Side-chain preferences of a nanobody against a 2Fe-2S cluster-binding protein

The target is a 2Fe-2S iron-sulfur cluster-binding protein from Flavobacteriaceae, possibly a single domain of a longer chain.

Target sequence: MKKITIGESSFEFKKGTSMSDLYDFDTVIPFQCLKGRCGRCLVKTNYGDLGEITSKEKKLLKRLGFSIEEHRLLCQCTLEENSEVLPVLI

Starting nanobody (VHH): QVQLQESGGGLVQAGGSLRLSCAASGSIPNVNFQGWYRQAPGKQRELLASILFGGYKKYADSVKDRFTISRDNAKNTVYLQINSLKPEDTAVYYCNSMLLGGFPDIDDYWGQGTQVTVSS

The two are predicted to dock like this:
């Protein structure tokens, strides 16, 4: 089991679990499309491994003005190691 | 169907200020990204400021101390206040609105641009 920390909350999933599964949990992340199209799941990364960033994800992050070195679209992530993220759009 | 109209550009001396306006024609429901860009001749278009998802504001580092984005929902208008202008700010300024995550993926709307010219 690996842990994802979102602000003050933490959740455990099997390694490789899609972070879109957080949609059904009570998080502060305002998930909507779950397809990397809307940007609502934007987070700032602190540490961990959230899987590879896709070209689609990079393009949207750059279009919205966010650094791909410090940001992900959480719905496009997989939980590969214990990781921590902070919400941006709250 | 949606048209954006920029206004407020012009010639201004260095150190001056302008307020740019971006009015939408017609009734535009709930766009979730509104931004201001600029493009100088021979340069790529650059994002300056944006409002996302009902209030989060983001600024490019190059302008964050001088530019302010705001929105008047009653007038369906987005503003960019541009202060302490420098000759390097000379460009065509464009407003953009997007409905992200819809079907199709993005409804993307641009104005025609307004020229800002800063003289020394």
């Amino acid at each position: 089991m690996k842990k994802i920390t979102i602000g003050e909350s933490s959740f455990e999933f099997k390694k490789g679990t899609s972070m879109s599964d957080l949609y059904d949990f009570d998080t502060v992340i305002p998930f909507q499309c779950l397809k990397g199209r809307c940007g609502r799941c934007l987070v700032k990364t602190n540490y961990g491994d959230l899987g590879e960033i896709t070209s689609k994800e990079k393009k949207l992050l750059k279009r919205l003005g966010f650094s791909i070195e410090e940001h992900r679209l959480l719905c496009q992530c997989t939980l590969e190691e214990n990781s921590e993220v902070l919400p941006v759009l709250i | 169907q949606v048209q954006l109209q920029e206004s407020g550009g012009g010639l201004v001396q260095a150190g001056g200020s302008l307020r740019l306006s971006c009015a939408a024609s017609g009734s535009i429901p709930n766009v979730n990204f509104q931004g201001w860009y600029r493009q100088a001749p021979g340069k790529q278009r650059e994002l300056l400021a944006s409002i996302l998802f009902g209030g989060y504001k983001k600024y490019a580092d190059s302008v964050k101390d001088r530019f302010t984005i705001s929105r008047d929902n009653a007038k369906n208008t987005v503003y960019l206040q541009i202060n302490s202008l420098k000759p390097e700010d000379t460009a065509v300024y464009y407003c953009n609105s997007m409905l992200l995550g819809g079907f199709p993926d993005i409804d993307d709307y641009w104005g025609q641009g307004t020229q800002v010219t800063v003289s020394s």

The site takes in a loop from Arg37 to Arg40, a helical stretch bearing Lys59, Leu60, Arg63 and Leu64, and neighbouring loops and strands carrying Leu42, Gly65, Phe66, His71, Val88 and Leu89. It thus mixes hydrophobic surface with basic side chains. Both chains are numbered sequentially, without an antibody numbering scheme.

All structures here are computer models, and all effects on binding are predicted from them, not measured. Each design adds mutations to the incumbent, the best nanobody so far, and is compared with it.

1. The first design combines Phe53→Asn in CDR2 with Asp108→Tyr in CDR3. Phe53 lies against target Gly39, Arg40 and Leu89, while Asp108 forms a salt bridge to target Arg63. Predicted affinity is about unchanged, and the starting nanobody remains the incumbent. Asn53 only grazes Leu89, and Tyr108 only grazes Arg63. The pose shifts, however, letting binder Tyr56 hydrogen-bond to target His71, which may help offset the losses.

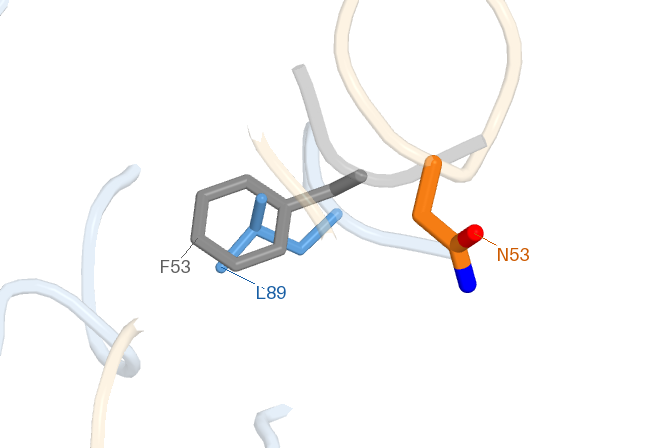
Phe53→Asn near target Leu89, with the old binder laid onto the new pose; in close-ups the old side chain is gray, the new one orange and target residues blue. The close-ups each come from a single predicted structure, whose polar contacts are dashed; a bond that most other predictions lack is treated as absent in the text.

2. Tyr56→Val changes a CDR2 residue that rests on target Phe66, Val88 and Leu89. The design is predicted to bind worse and is set aside. Val56 reaches only Leu89, and new hydrogen bonds from binder Asn32 and Tyr37 do not compensate. A short, branched side chain probably cannot span this hydrophobic patch as a ring does.

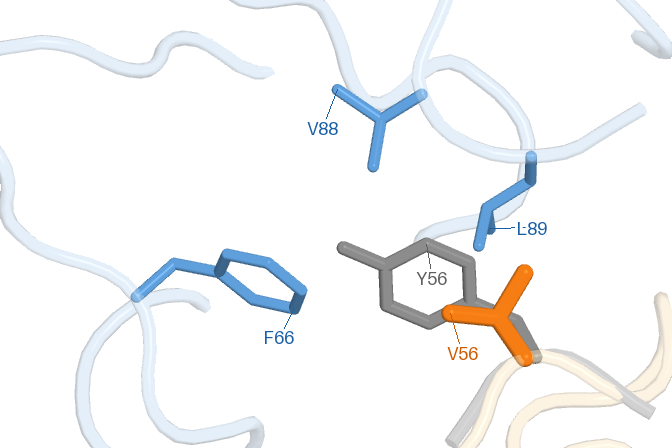
Tyr56→Val beside target Phe66, Val88 and Leu89.

3. Asn32→Asp in CDR1 is paired with Met98→Leu in CDR3. Asn32 brushes target Arg40, and Met98 leans on target Arg63. The model rates this design level with the incumbent, which stays. Asp32 gains a salt bridge to Arg40, Leu98 keeps the contact with Arg63, and binder Asn96 hydrogen-bonds to that arginine. The new ion pair may return little more than it costs to shed the surrounding water.

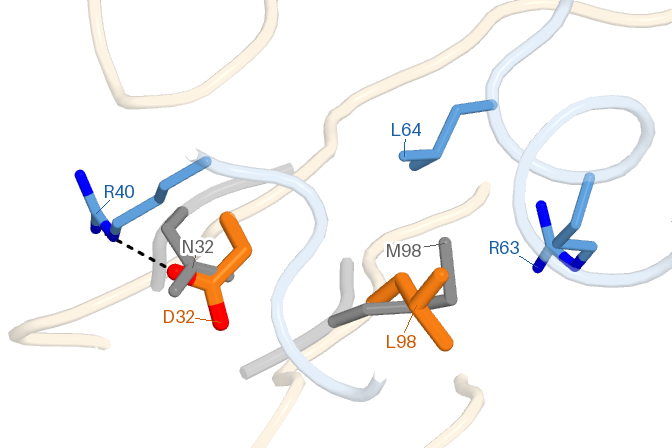
Met98→Leu and Asn32→Asp with target Arg40, Arg63 and Leu64.

4. This design carries Phe33→Tyr in CDR1 and Lys58→Arg in CDR2. Phe33 touches target Leu64; Lys58 lies along target Gly65 and Phe66 and hydrogen-bonds to the Gly65 backbone. The pair underperforms in silico and is dropped. Tyr33 still meets Leu64, and Arg58 retains the hydrogen bond and Phe66, losing only its packing against Gly65. These small differences neither explain the result nor single out a mutation.

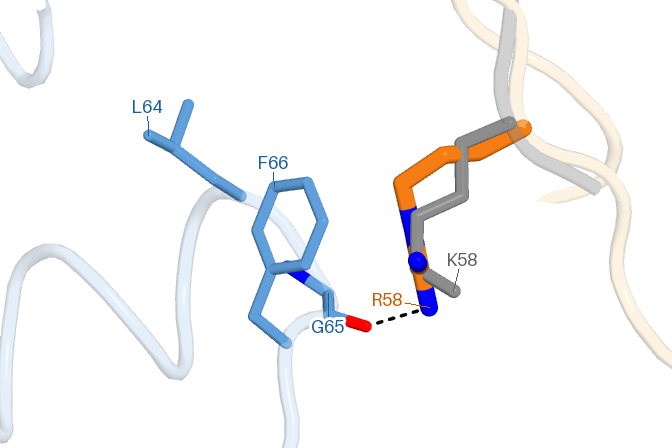
Lys58→Arg next to target Leu64, Gly65 and Phe66.

5. Asp108→Glu lengthens the acid paired with target Arg63 by one methylene. Predicted binding hardly moves, so Asp108 is retained. Glu108 makes the same salt bridge, suggesting that the flexible arginine accommodates either length.

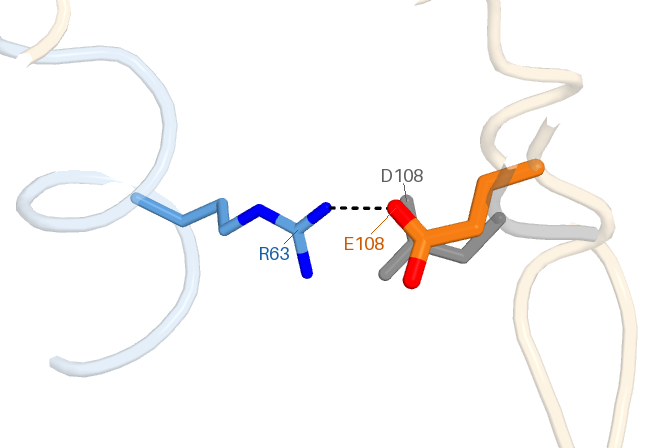
Asp108→Glu opposite target Arg63.

6. Tyr56→Arg comes with Asp105→Asn in CDR3. Tyr56 covers target Phe66, Val88 and Leu89, whereas Asp105 has no lasting contact. By the model, this design is far less likely to bind, and it is discarded. No reliable pose emerges, so contacts cannot be read. Placing a charge on the hydrophobic patch is a plausible cause, although removing an acid near a basic site could also contribute.

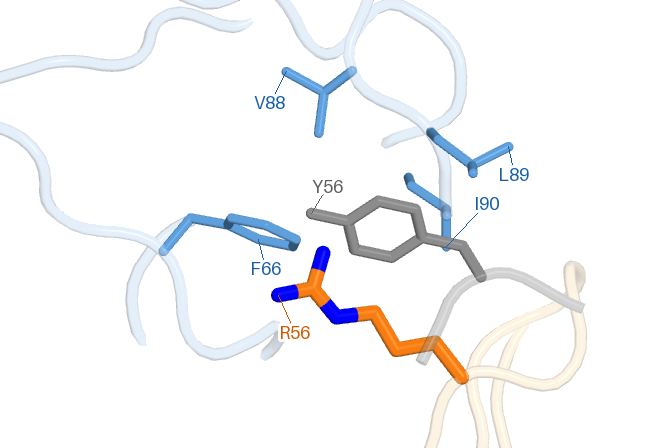
Tyr56→Arg with target Phe66, Val88, Leu89 and Ile90.

7. Tyr56→Phe removes the hydroxyl from the ring over target Phe66, Val88 and Leu89, while Asp108→Glu again alters the partner of target Arg63. The design performs much like the incumbent in silico and does not replace it. Glu108 holds the salt bridge, and Phe56 contacts only Leu89. In this setting, where Tyr56 makes no hydrogen bond to the target, the hydroxyl appears dispensable.

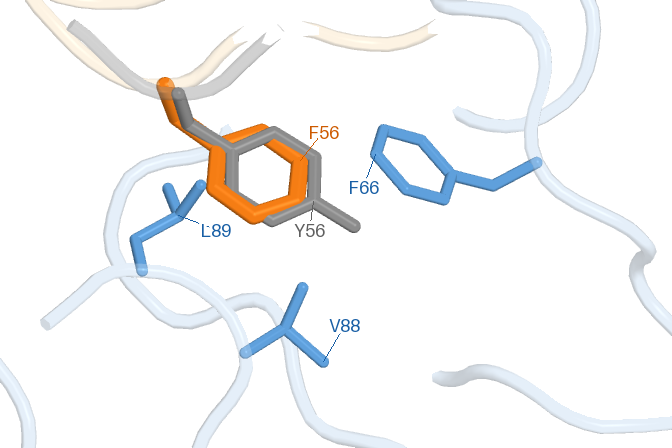
Tyr56→Phe against target Phe66, Val88 and Leu89.

8. Phe53→Tyr and Gly55→Val both fall in CDR2. Phe53 sits against target Gly39, Arg40 and Leu89; Gly55 makes no regular contact. This design is predicted to bind better and becomes the incumbent. Tyr53 hydrogen-bonds to the backbone of target Cys38 and lies against Cys38, Arg40 and Leu89, while binder Leu100 gains target Leu64. A ring that also supplies a polar anchor plausibly suits this loop. Val55 has no steady partner but might shape CDR2, so the credit cannot be divided.

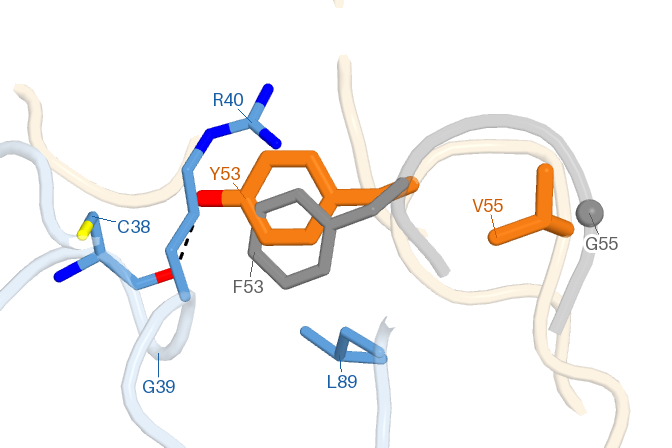
Phe53→Tyr and Gly55→Val with target Cys38, Gly39, Arg40 and Leu89.

9. Leu52→Tyr in CDR2 accompanies Pro104→Arg in CDR3. Leu52 contacts target Leu64 and Leu89, and Pro104 skims target Arg37. Predicted affinity stays about level, and neither mutation is kept. Tyr52 hydrogen-bonds to the target's Gly39 backbone and adds Leu42 and Phe66 to its neighbours; Arg104 remains peripheral. Binder Tyr53, Tyr56 and Lys58 each give up a contact while gains appear elsewhere, so the larger ring seems mainly to redistribute the packing.

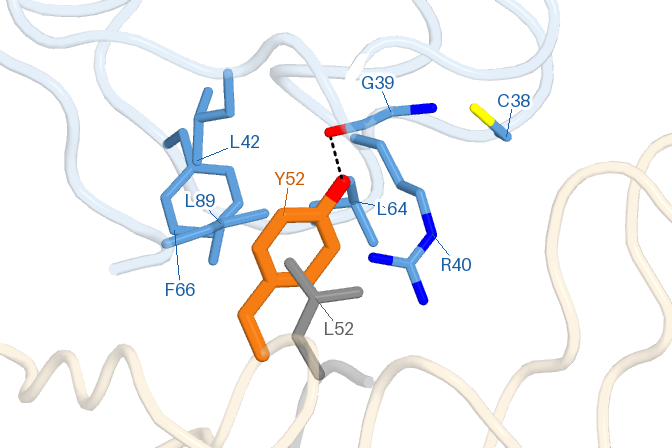
Leu52→Tyr among target Cys38, Gly39, Arg40, Leu42, Leu64, Phe66 and Leu89.

10. Leu52→Ala and Tyr56→Met alter the CDR2 residues that together cover target Leu64, Phe66, Val88 and Leu89. Predicted affinity is much lower, and the incumbent stands. Ala52 no longer engages the target, although Met56 reaches Leu42, Phe66 and Leu89. A hollow left in the hydrophobic centre is a likely cause, but the loss of the ring at 56 may matter too.

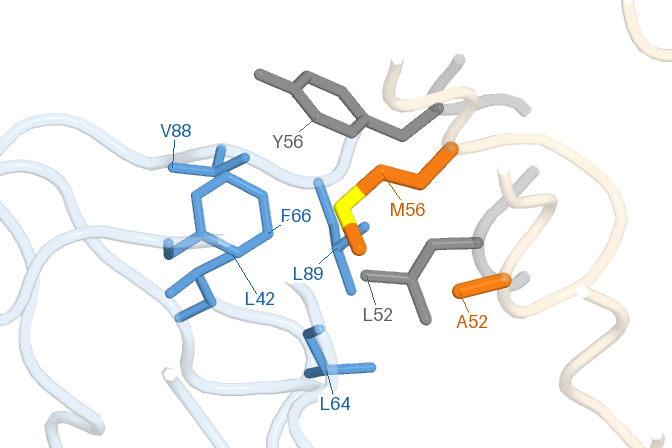
Tyr56→Met and Leu52→Ala with target Leu42, Leu64, Phe66, Val88 and Leu89.

11. Met98→Leu returns, now with Gly101→Arg in CDR3. Met98 rests on target Arg63, and Gly101 shares a backbone hydrogen bond with target Arg37. The design outperforms the incumbent in silico and succeeds it. Leu98 keeps Arg63, while Arg101 has no stable contact and Leu100 leaves the target. Binder Gly102 and Phe103 take over hydrogen bonding to Arg37, and Phe103 settles against target Lys59. Replacing the glycine may favor a different loop conformation. Leu98 brought no evident gain in design 3, but neither mutation is tested alone.

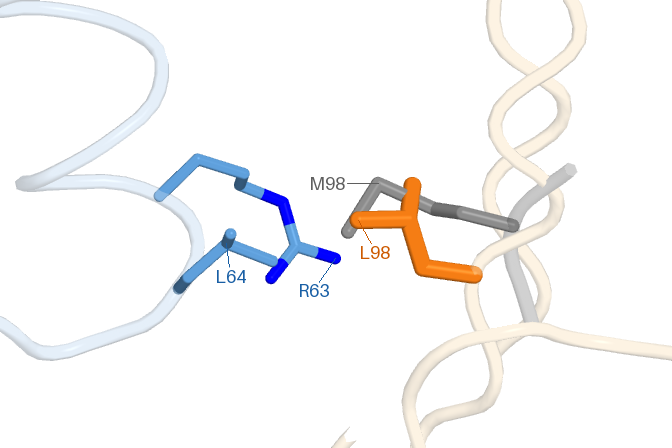
Met98→Leu beside target Arg63 and Leu64.

12. Leu52→Tyr is now combined with Phe103→Leu. Leu52 touches target Leu64, Phe66 and Leu89; Phe103 lies across target Arg37, Lys59 and Leu60, with a backbone hydrogen bond to Arg37. The model predicts weaker binding, and both mutations are dropped. Tyr52 again bonds to the Gly39 backbone, but Leu103 holds only Leu60, and binder Gly102 also releases Arg37. Given the neutral result of design 9, the loosened CDR3 is the likelier cause.

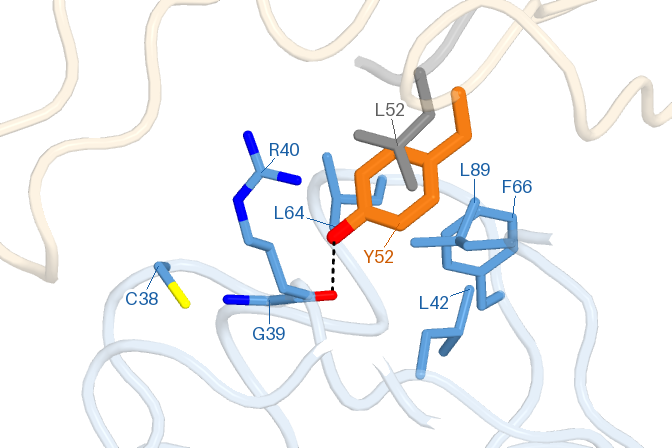
Leu52→Tyr with target Cys38, Gly39, Arg40, Leu42, Leu64, Phe66 and Leu89.

13. Phe103→Tyr adds a hydroxyl to the ring that contacts target Arg37, Lys59 and Leu60. The design is predicted to bind far worse, so Phe103 stays. Tyr103 preserves those contacts and the backbone bond, though hydrogen bonds from binder Lys58 to target Gly65 and binder Gly102 to target Arg37 disappear. The hydroxyl may be awkward to accommodate, but the contacts do not account for so large a drop.

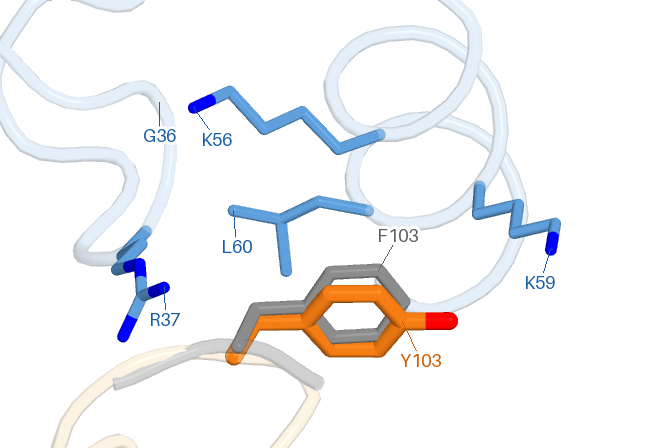
Phe103→Tyr amid target Gly36, Arg37, Lys56, Lys59 and Leu60.

14. Phe103→Lys puts a flexible, positive side chain in place of the same ring on target Arg37, Lys59 and Leu60. Predicted affinity is lower, and the incumbent is unchanged. Lys103 makes only glancing contact with Arg37 and loses the backbone bond, although binder Pro104 moves against that residue. Lysine probably cannot reproduce the ring's flat packing, and its basic neighbours may repel it.

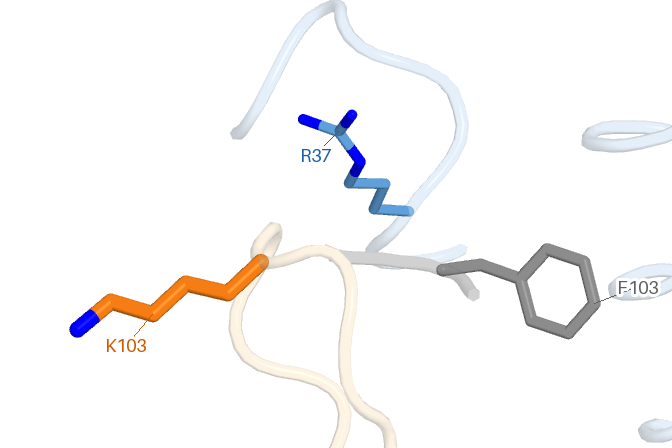
Phe103→Lys near target Arg37, with the old binder laid onto the new pose.

15. Tyr53→Trp enlarges the residue that hydrogen-bonds to the target's Cys38 backbone and touches Arg40 and Leu89. The design underperforms by a wide margin in silico and is not kept. Trp53 lies against Gly39, Arg40, Leu64 and Leu89 but forfeits the Cys38 bond, and binder Lys58 and Gly102 lose their hydrogen bonds as well. The bulkier ring seems to disturb the fit while lacking tyrosine's well-placed donor.

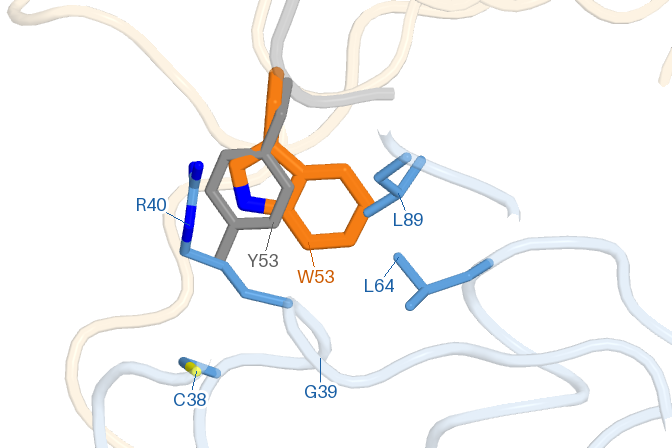
Tyr53→Trp with target Cys38, Gly39, Arg40, Leu64 and Leu89.

16. Tyr53→Arg is joined by Asn96→Arg in CDR3. Tyr53 engages target Cys38, Arg40 and Leu89, and Asn96 hydrogen-bonds to target Arg63. Binding is much less likely by the model, and the incumbent holds. The nanobody cannot be placed with any certainty. Each mutation introduces positive charge where the old residue met a target arginine, so repulsion at either position is a reasonable inference.

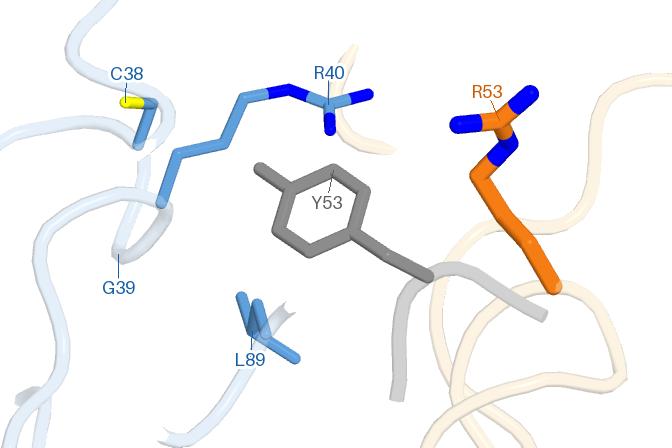
Tyr53→Arg with target Cys38, Gly39, Arg40 and Leu89, the variant laid onto the earlier design's pose.

17. Phe33→Trp enlarges the CDR1 ring resting on target Leu64. Predicted affinity is higher, and this design becomes the incumbent. Trp33 keeps the packing and adds a hydrogen bond to the Leu64 backbone, while binder Leu100 regains Leu64. The indole probably helps by offering a hydrophobic face and an NH donor together. The bond from binder Lys58 to target Gly65 is lost here too, suggesting that it is not essential.

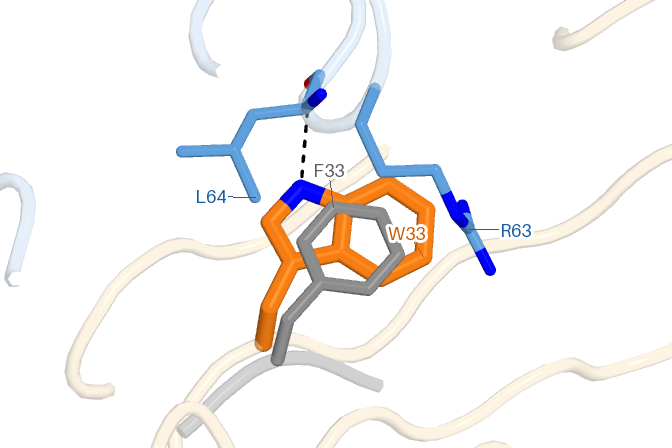
Phe33→Trp beside target Arg63 and Leu64.

18. Tyr56→Phe is made on its own. In this incumbent, Tyr56 contacts target Leu42, Phe66, His71 and Val88 and hydrogen-bonds to His71. The design is predicted to bind far worse, and tyrosine is retained. Phe56 keeps only Phe66 and Val88, while binder Val55 and Leu100 lose target Leu89 and Leu64, respectively. The contrast with design 7 suggests that the hydroxyl matters once the pose gives it a partner.

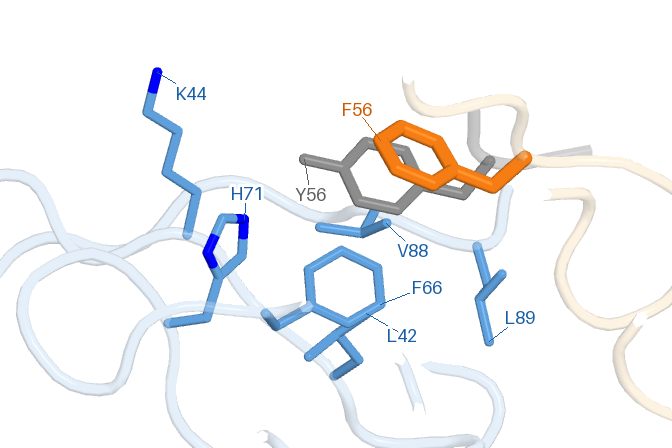
Tyr56→Phe with target Leu42, Lys44, Phe66, His71, Val88 and Leu89.

Design 17 is the best overall and is predicted to bind far better than the starting nanobody. It carries Phe33→Trp, Phe53→Tyr, Gly55→Val, Met98→Leu and Gly101→Arg.

Final sequence: QVQLQESGGGLVQAGGSLRLSCAASGSIPNVNWQGWYRQAPGKQRELLASILYGVYKKYADSVKDRFTISRDNAKNTVYLQINSLKPEDTAVYYCNSLLLRGFPDIDDYWGQGTQVTVSS

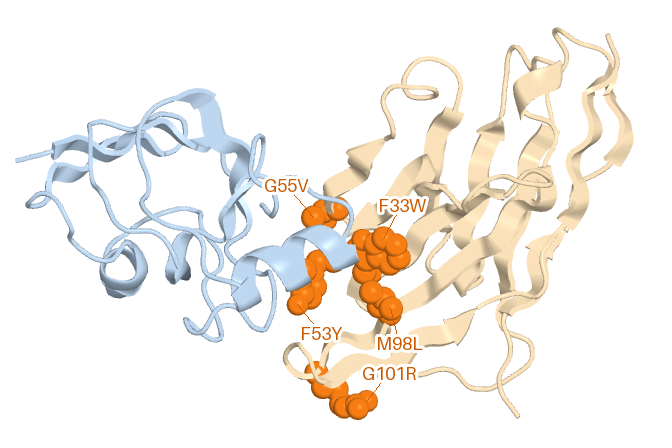
The whole final complex, with the target in pale blue, the binder in pale orange and side chains that differ from the start as orange spheres.

Against this target, the predictions favor hydrophobic packing secured by well-placed hydrogen bonds. Three binder aromatics supply both: Trp33 at target Leu64, Tyr53 at the Cys38 loop, and Tyr56 at His71 and the patch formed by Leu42, Phe66 and Val88. Binder position 52 appears to need at least leucine's bulk to cover target Leu64, Phe66 and Leu89, with Val55 and Leu100 adding smaller contacts nearby.

In CDR3, the predictions favor phenylalanine at 103, over target Arg37, Lys59 and Leu60, in the loop arrangement that arrives with Leu98 and Arg101. Target Arg63 is met by binder Asn96, Leu98 and an acid at 108, where aspartate and glutamate appear interchangeable.

The models argue against shrinking 52 or 56, removing the Tyr56 hydroxyl once it reaches His71, and placing tryptophan at 53 or tyrosine at 103. Designs with new positive charge at 53, 56, 96 or 103 are also predicted to bind worse, though only at 103 is that change isolated. Extra contacts alone do not ensure higher predicted affinity, and a mutation tolerated in one design needs reassessing once its neighbours change.